The target was a response regulator from Thermus.

Target sequence: MRWAWVVDDSPERYEVLGLFLQSRWGVEAVRFSPEVPEDFGEAWVVSLDYHLAGCTALEALKRLPPERLAGRLYVVHSTAGLEATLLEDWLRKQGLEVIRYPYTLIRMEVRPKRRLGRSGPVQPPG

Starting minibinder: RRVRITLDIPPGQEVLLRIIVDGKTLRYFTRGPLTITVDMDDDTITIDIYFPGDPEDELTVTEDEVSSFGLSVDVVEIN

Folding the sequences together gives this model.
Amino acid sequence: MRWAWVVDDSPERYEVLGLFLQSRWGVEAVRFSPEVPEDFGEAWVVSLDYHLAGCTALEALKRLPPERLAGRLYVVHSTAGLEATLLEDWLRKQGLEVIRYPYTLIRMEVRPKRRLGRSGPVQPPG
Amino acid sequence: RRVRITLDIPPGQEVLLRIIVDGKTLRYFTRGPLTITVDMDDDTITIDIYFPGDPEDELTVTEDEVSSFGLSVDVVEIN
């Protein structure tokens, strides 16, 4: 099974990050953690924020044995520009496959418009 | 009533849409413009747009304000 880990201490981000991983890289199941786990196991993809509750992802990854990092894609979804670059650069220097994939969320609450008593793409009859 | 939602975005831009209407959640992933038709009974619809780009925490915006992100969303009742 093609698993992914999402490491982010903001649970409200888990759904969107999981859906992007499933849609973009064909991941079949997603695990979520507020911190870097001791072992990513069989994960195909690991998606990382930089700032976590007790430390940075970079600090946590540096504490893992290098063999536990190998063999998967790393996605840096952190939106903190300089910090995301530091994490990306360090991962690349370890010989790991890395890409940057930050995101923005906008929310709209919308009352549908009526257009001159017409349905469809906004043109009056004519 | 039938409602048309038109998302106009640059070709190739990845967007995840989450549309909440009448207690239902619809999800669409697209790499370009998208038009969706839904039936709804409620007065309002919630549209969440996730896309790669500069980070903001969740922002609540109007249809007019969404253009500042390089996106266009139009929500129209059709008859």

The structures and binding effects described here may be plausible, but all were computed and none measured.

The first step combined R1Q, V15N and E77A in the binder, and predicted binding was essentially unchanged. Position 1 only grazed the target before and after, and position 15 had no lasting contact with it. Binder Glu77 hydrogen-bonded to target Lys113 through the backbone, which alanine did too. The starting sequence remained the working design.

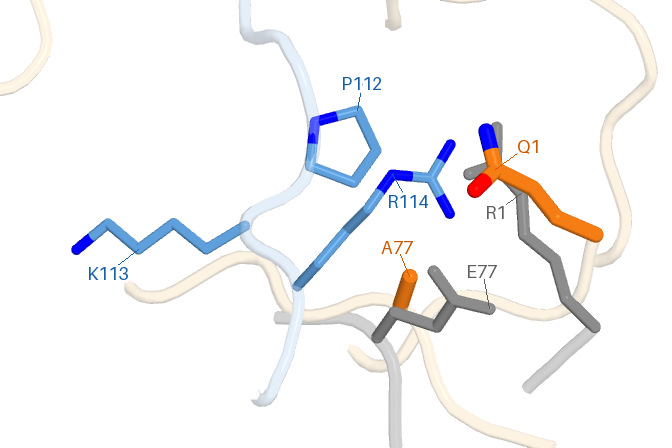
E77A and R1Q beside target Pro112, Lys113 and Arg114, with old side chains in gray, new ones in orange and target residues in blue. The close-ups each come from a single predicted structure, whose polar contacts are dashed; the discussion ignores those that don't recur across predictions.

I45M, F51M and E63D together left the score about level and were not kept. Both methionines preserved the backbone hydrogen bonds, to target Val110 and Thr104 respectively, but not the earlier side-chain packing. The shorter Asp63 lost the salt bridge to target Lys113. Binder Ile47 gained packing against target Val110, which may have offset some of this.

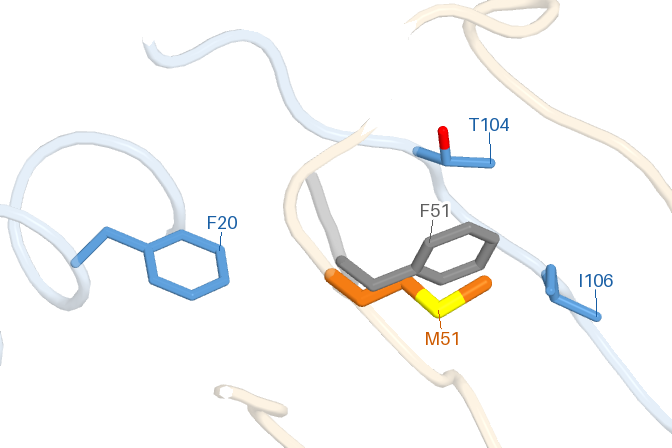
F51M with target Phe20, Thr104 and Ile106.

With D48Y, predicted binding was stronger. Asp48, in the binder's fifth strand, had rested against target Leu105 and formed a salt bridge with Arg107. The tyrosine packed against both and hydrogen-bonded to the arginine, so its ring probably covered more surface while keeping a polar link. Binder Ile49 and Pro55 also gained packing, on target Ile106 and Pro102 respectively. This became the working design.

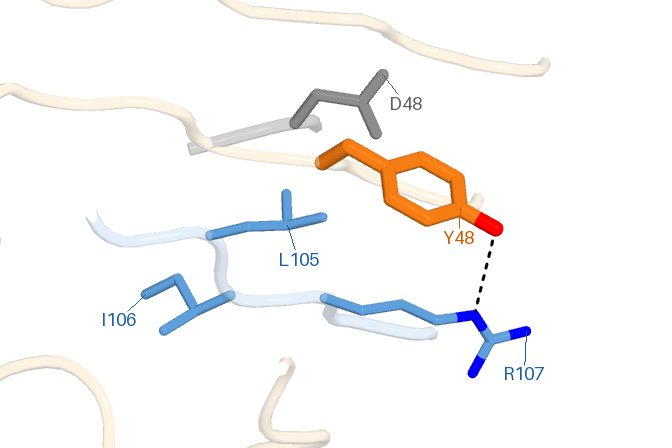
D48Y with target Leu105, Ile106 and Arg107.

F51D was far inferior by the score. Binder Phe51, further along the same strand, had lain against target Thr104 and Ile106 while hydrogen-bonding to the Thr104 backbone. The aspartate variant could not be placed reliably on the target. A likely reason is the cost of stripping water from a charged group at a largely nonpolar site, where uncharged methionine had been tolerated.

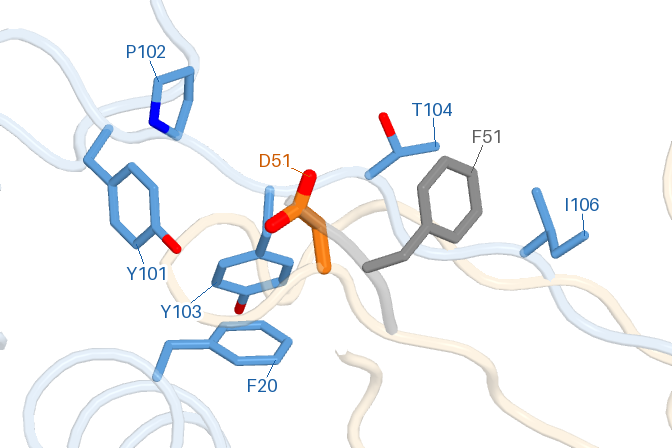
F51D laid onto the working design's pose, near target Phe20, Thr104 and Ile106.

D57E, in the binder's sixth strand, weakened predicted binding. Asp57 had only brushed target Leu105, yet the variant was modelled in a different pose, with Glu57 in faint contact with target Val122. The charge was the same, and such slight contacts do not explain the result.

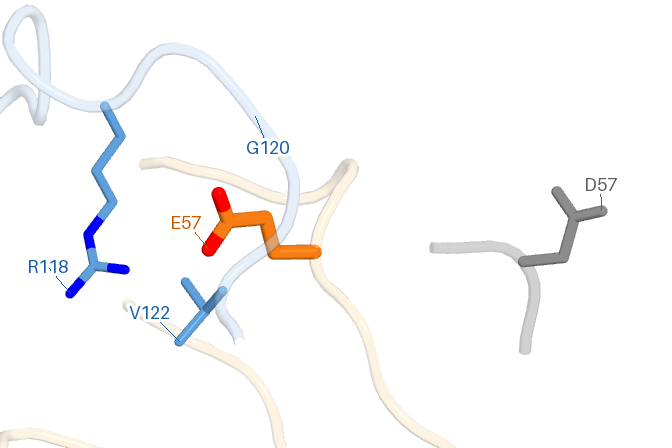
D57E with the old binder laid onto the new pose, near target Arg118, Gly120 and Val122.

The loop substitution G53Q proved inferior by the score. Binder Gly53 had made a backbone hydrogen bond with target Pro102. Glutamine lost that bond and merely skimmed target Pro102, Tyr103 and Thr104, suggesting that a long side chain kept the loop from settling close to the target.

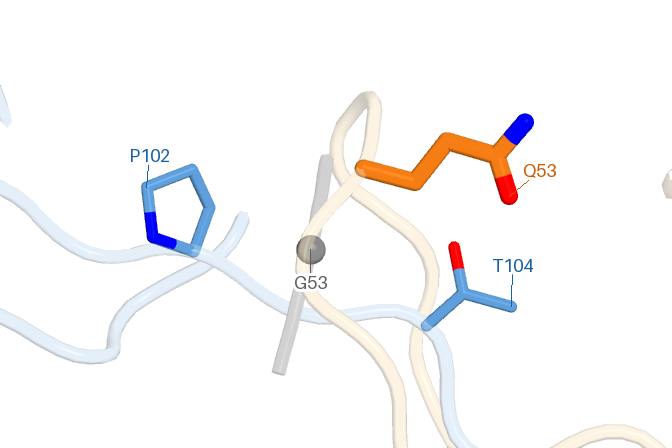
G53Q with target Pro102 and Thr104.

Next came P52R, and predicted binding was weaker. Binder Pro52 had nestled against the rings of target Phe20 and Tyr101. Arginine gave up that packing and brought a positive charge near target Arg24, where repulsion would be expected. Elsewhere, binder Arg18 lost its salt bridge to target Glu15, and binder Phe29 its contact with target Leu19.

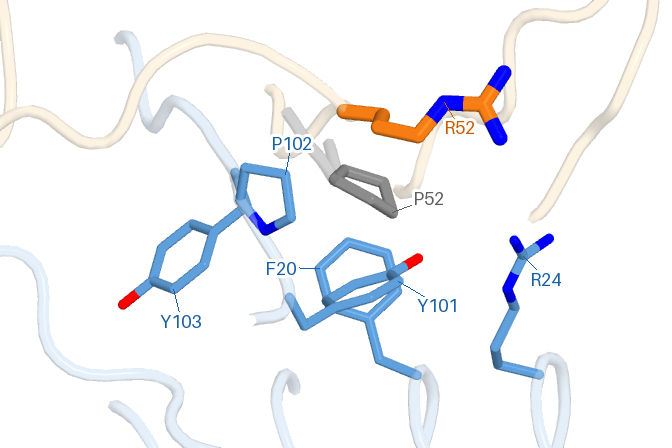
P52R with target Phe20, Arg24 and Tyr101.

A step combining T46W, F51D and V76E gave much weaker predicted binding. In the working design, binder Thr46 leaned on target Arg107, while Val76 had only marginal contacts. The variant yielded no trustworthy pose to compare. Since F51D alone had done the same, it could account for the loss, leaving the other two substitutions unjudged.

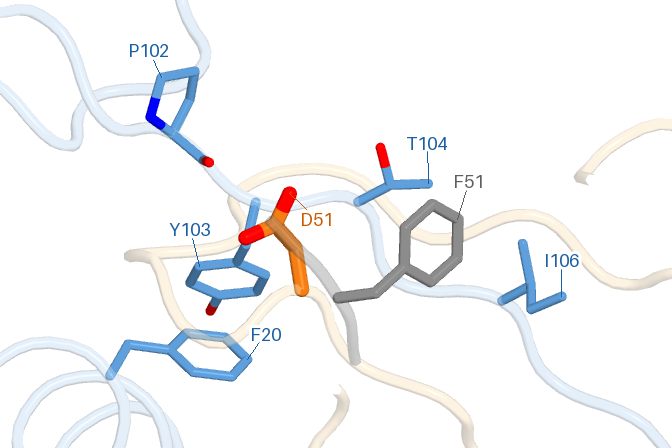
F51D from this variant laid onto the working design's pose, near target Tyr103, Thr104 and Ile106.

By the score, F29W was inferior to the working design. Phe29, in the binder's third strand, had packed across Leu19, Phe20 and Ser23 of a target helix. Tryptophan kept only the serine contact. The larger ring apparently could not sit against the two hydrophobic residues as phenylalanine had.

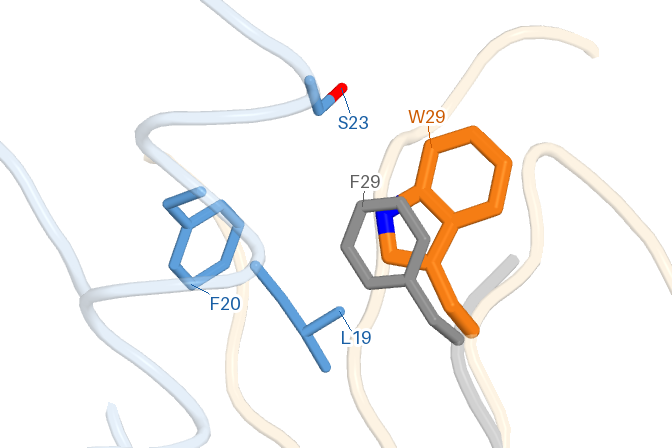
F29W with target Leu19, Phe20 and Ser23.

D57R made predicted binding far weaker. The light touch of binder Asp57 on target Leu105 gave way to a complex with no dependable arrangement. Reversing the charge near an arginine-rich stretch of the target may have been unfavorable, or the preceding binder loop may have been disturbed, but the contacts do not settle the cause.

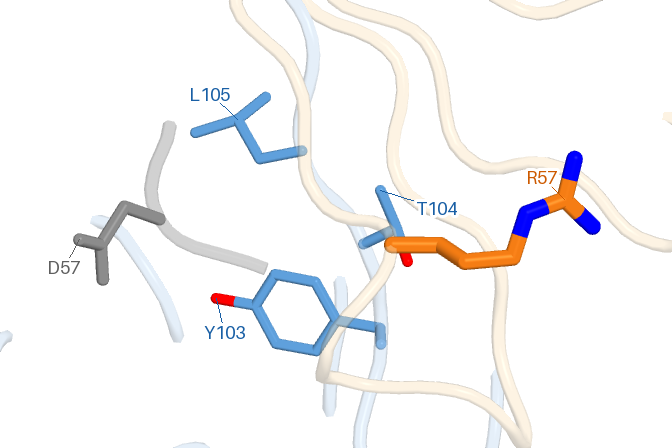
D57R laid onto the working design's pose, near target Tyr103, Thr104 and Leu105.

The variant carrying E14K, F29Y and F51D was much inferior by the score. Binder Glu14, in a loop, had packed against target Phe20 and hydrogen-bonded to Ser23 and Tyr101, and a lysine side chain cannot accept hydrogen bonds as glutamate does. No reliable pose emerged, however, and with F51D present the loss could not be assigned to either Lys14 or Tyr29.

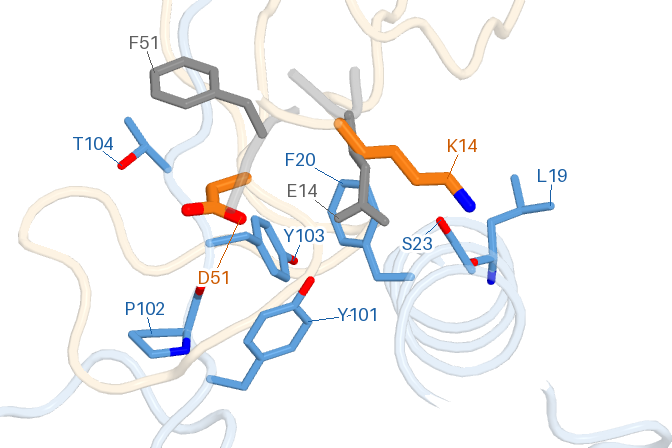
F51D and E14K laid onto the working design's pose, near target Phe20, Ser23, Tyr101 and Thr104.

When R27L, D57L and V61T were made together, predicted binding was much weaker. Binder position 27 traded a salt bridge with target Glu15 for packing on Leu19, and Leu57 hardly met the target. Binder Thr61 kept the backbone bond to target Arg107 but packed against Met108 instead of Ile106. Binder Phe29, Arg31 and Ile49 each lost a contact as well. The missing salt bridge was a plausible contributor, though none of these substitutions was tested alone.

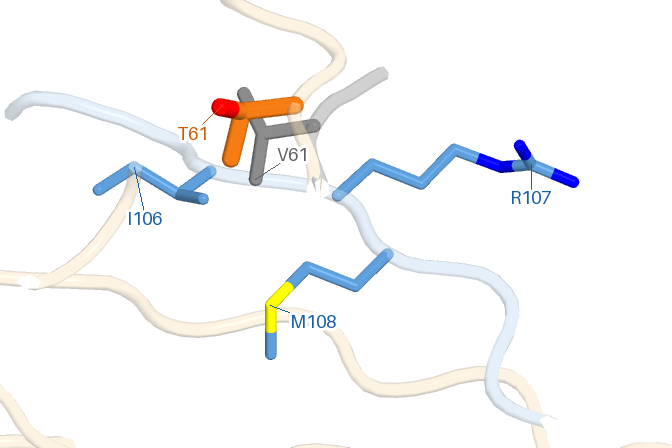
V61T with target Ile106, Arg107 and Met108.

F29L came out inferior by the score. Leucine scarcely reached target Phe20 and Ser23 and no longer met Leu19. Binder Leu16 and Arg27 picked up packing on that helix, but binder Arg31 lost its hydrogen bond to target Ser23, and binder Pro52 its packing on target Phe20. Taken with the tryptophan result, this suggested that the site favored the size and flat shape of phenylalanine over hydrophobicity alone.

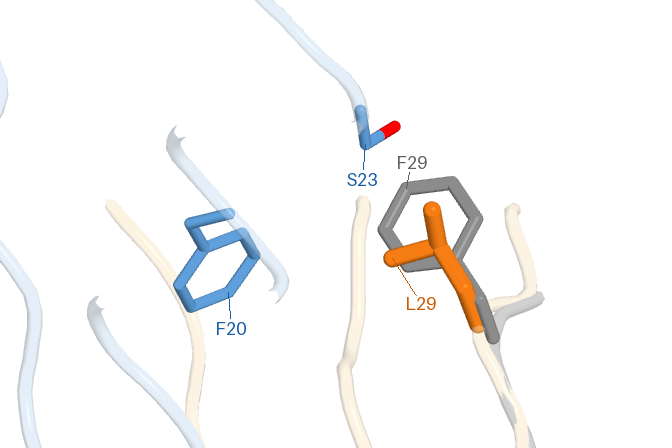
F29L with the old binder laid onto the new pose, near target Phe20 and Ser23.

I49V, F69Y and V75I jointly weakened predicted binding. Binder positions 49 and 75 kept their packing and backbone bonds. Tyr69, in the binder's helix, still met target Ile106 but no longer Thr104. Further away, binder Phe29 came off target Leu19 and Phe20, and binder Arg31 lost its bond to target Ser23. These conservative changes may together have shifted how the binder sat, but no single one could be blamed.

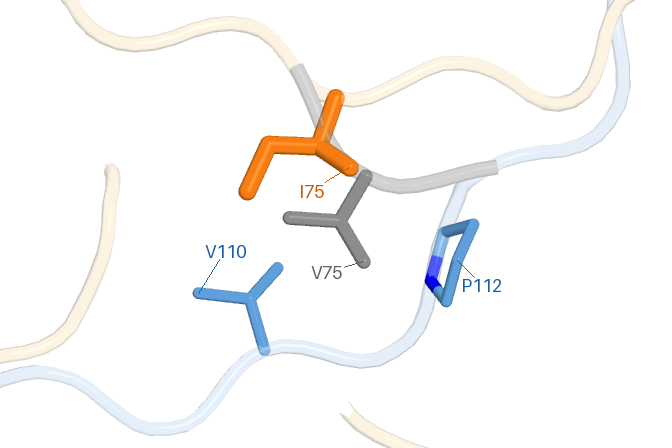
V75I with target Val110 and Pro112.

G53S was inferior by the score. Unlike glutamine, serine kept the backbone bond to target Pro102, and it added hydrogen bonds to Thr104. Binder Asp57 also gained backbone bonds with target Thr104 and Leu105. Against that, binder Asp54 lost its bond to target Thr104, and binder Phe29 and Ile49 lost packing on target Leu19 and Ile106 respectively. This mixed exchange does not clearly explain the decline.

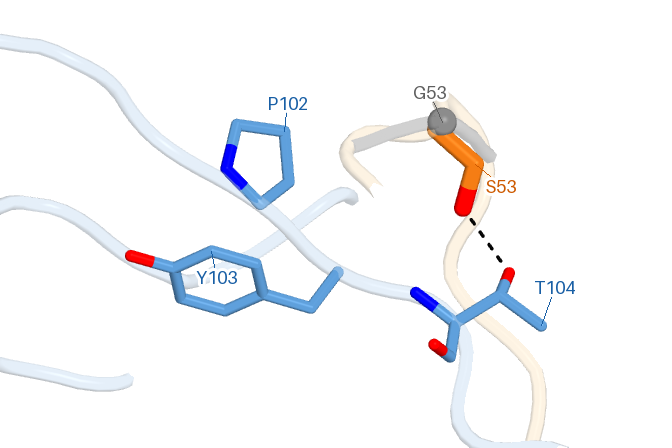
G53S with the old binder laid onto the new pose, near target Pro102, Tyr103 and Thr104.

After L16I, in the binder's second strand, predicted binding was weaker. Isoleucine retained leucine's contacts with target Val16 and Leu19 and added Phe20. However, binder Phe29 lost its own contact with Phe20, and the salt bridge from binder Arg18 to target Glu15 disappeared. Branching closer to the backbone may have unsettled these neighbors.

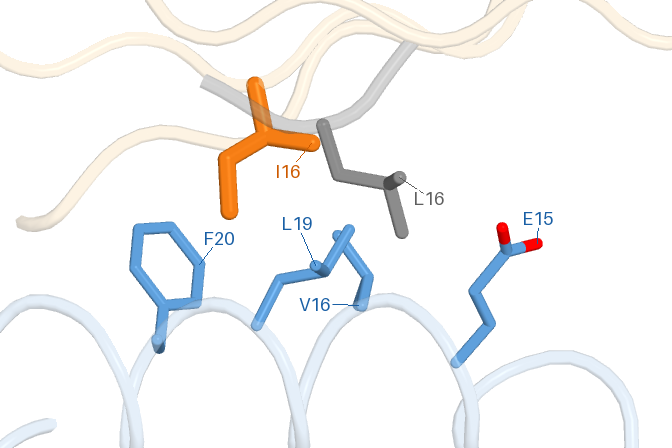
L16I with target Glu15, Val16, Leu19 and Phe20.

G53S, E56G and D57E were then combined, and predicted binding was far stronger. Binder Ser53 kept the backbone bond to target Pro102 and hydrogen-bonded to Thr104. Where Asp57 had only brushed the target, Glu57 made backbone bonds with target Thr104 and Leu105. Binder Asp54 gained a salt bridge to target Arg100 and packing on Pro102, though it lost its bond to Thr104. Gly56 itself made only glancing contacts.

G53S and D57E had each been inferior alone, so their effect depended on context. Glycine's backbone freedom may have let the loop form these bonds with less strain, but E56G was never tried by itself. All three substitutions joined D48Y in the working design.

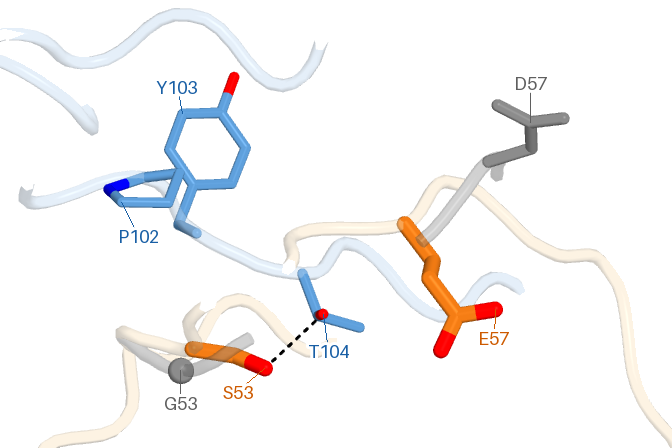
G53S and D57E with target Pro102, Tyr103 and Thor104.

R18N was far inferior by the score to this new working design and was not kept. Arg18, in the binder's second strand, had formed a salt bridge with target Glu15. Asparagine, shorter and neutral, found no stable partner, and binder Arg31 also lost its hydrogen bond to target Ser23. Arginine's reach and charge probably helped hold the binder against the target helix.

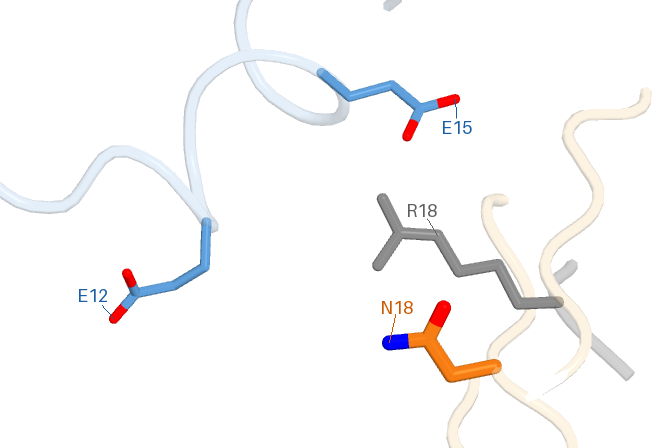
R18N with target Glu12 and Glu15.

The best design overall carried D48Y, G53S, E56G and D57E, and its predicted binding was far stronger than that of the starting minibinder.

Final sequence: RRVRITLDIPPGQEVLLRIIVDGKTLRYFTRGPLTITVDMDDDTITIYIYFPSDPGEELTVTEDEVSSFGLSVDVVEIN

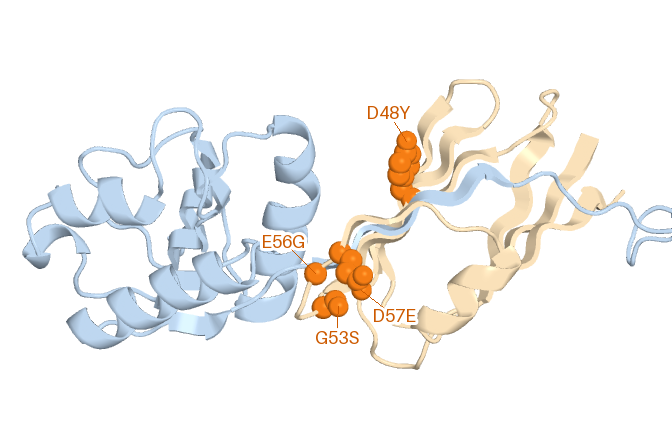
The whole final complex, with the target in pale blue, the binder in pale orange and the side chains changed by D48Y, G53S, E56G and D57E as orange spheres.

The predictions favored a binder that paired its backbone with the target's extended segment from Pro102 to Lys113, through binder positions 45, 47, 49, 51 and 53, then 57, 59, 61, 75 and 77. On that framework they preferred tyrosine at 48, against target Leu105 and Arg107, and a nonpolar side chain such as phenylalanine at 51, beside target Thor104 and Ile106. In and next to the binder's adjoining loop, Ser53, Gly56 and Glu57 were favored as a set.

Against the target helix, the preferred binder residues were Leu16, Phe29 and Pro52, covering target Val16, Leu19 and Phe20. Beside that patch, target Glu15 was best met by a long, positive side chain at binder position 18, with Arg27 supplying a further salt bridge.

The predictions argued against aspartate at 51, arginine at 52 or 57, glutamine at 53 and a short, neutral residue at 18. They also disfavored making G53S or D57E alone, and reshaping the hydrophobic side chains at 16 and 29, where even close chemical relatives weakened predicted binding.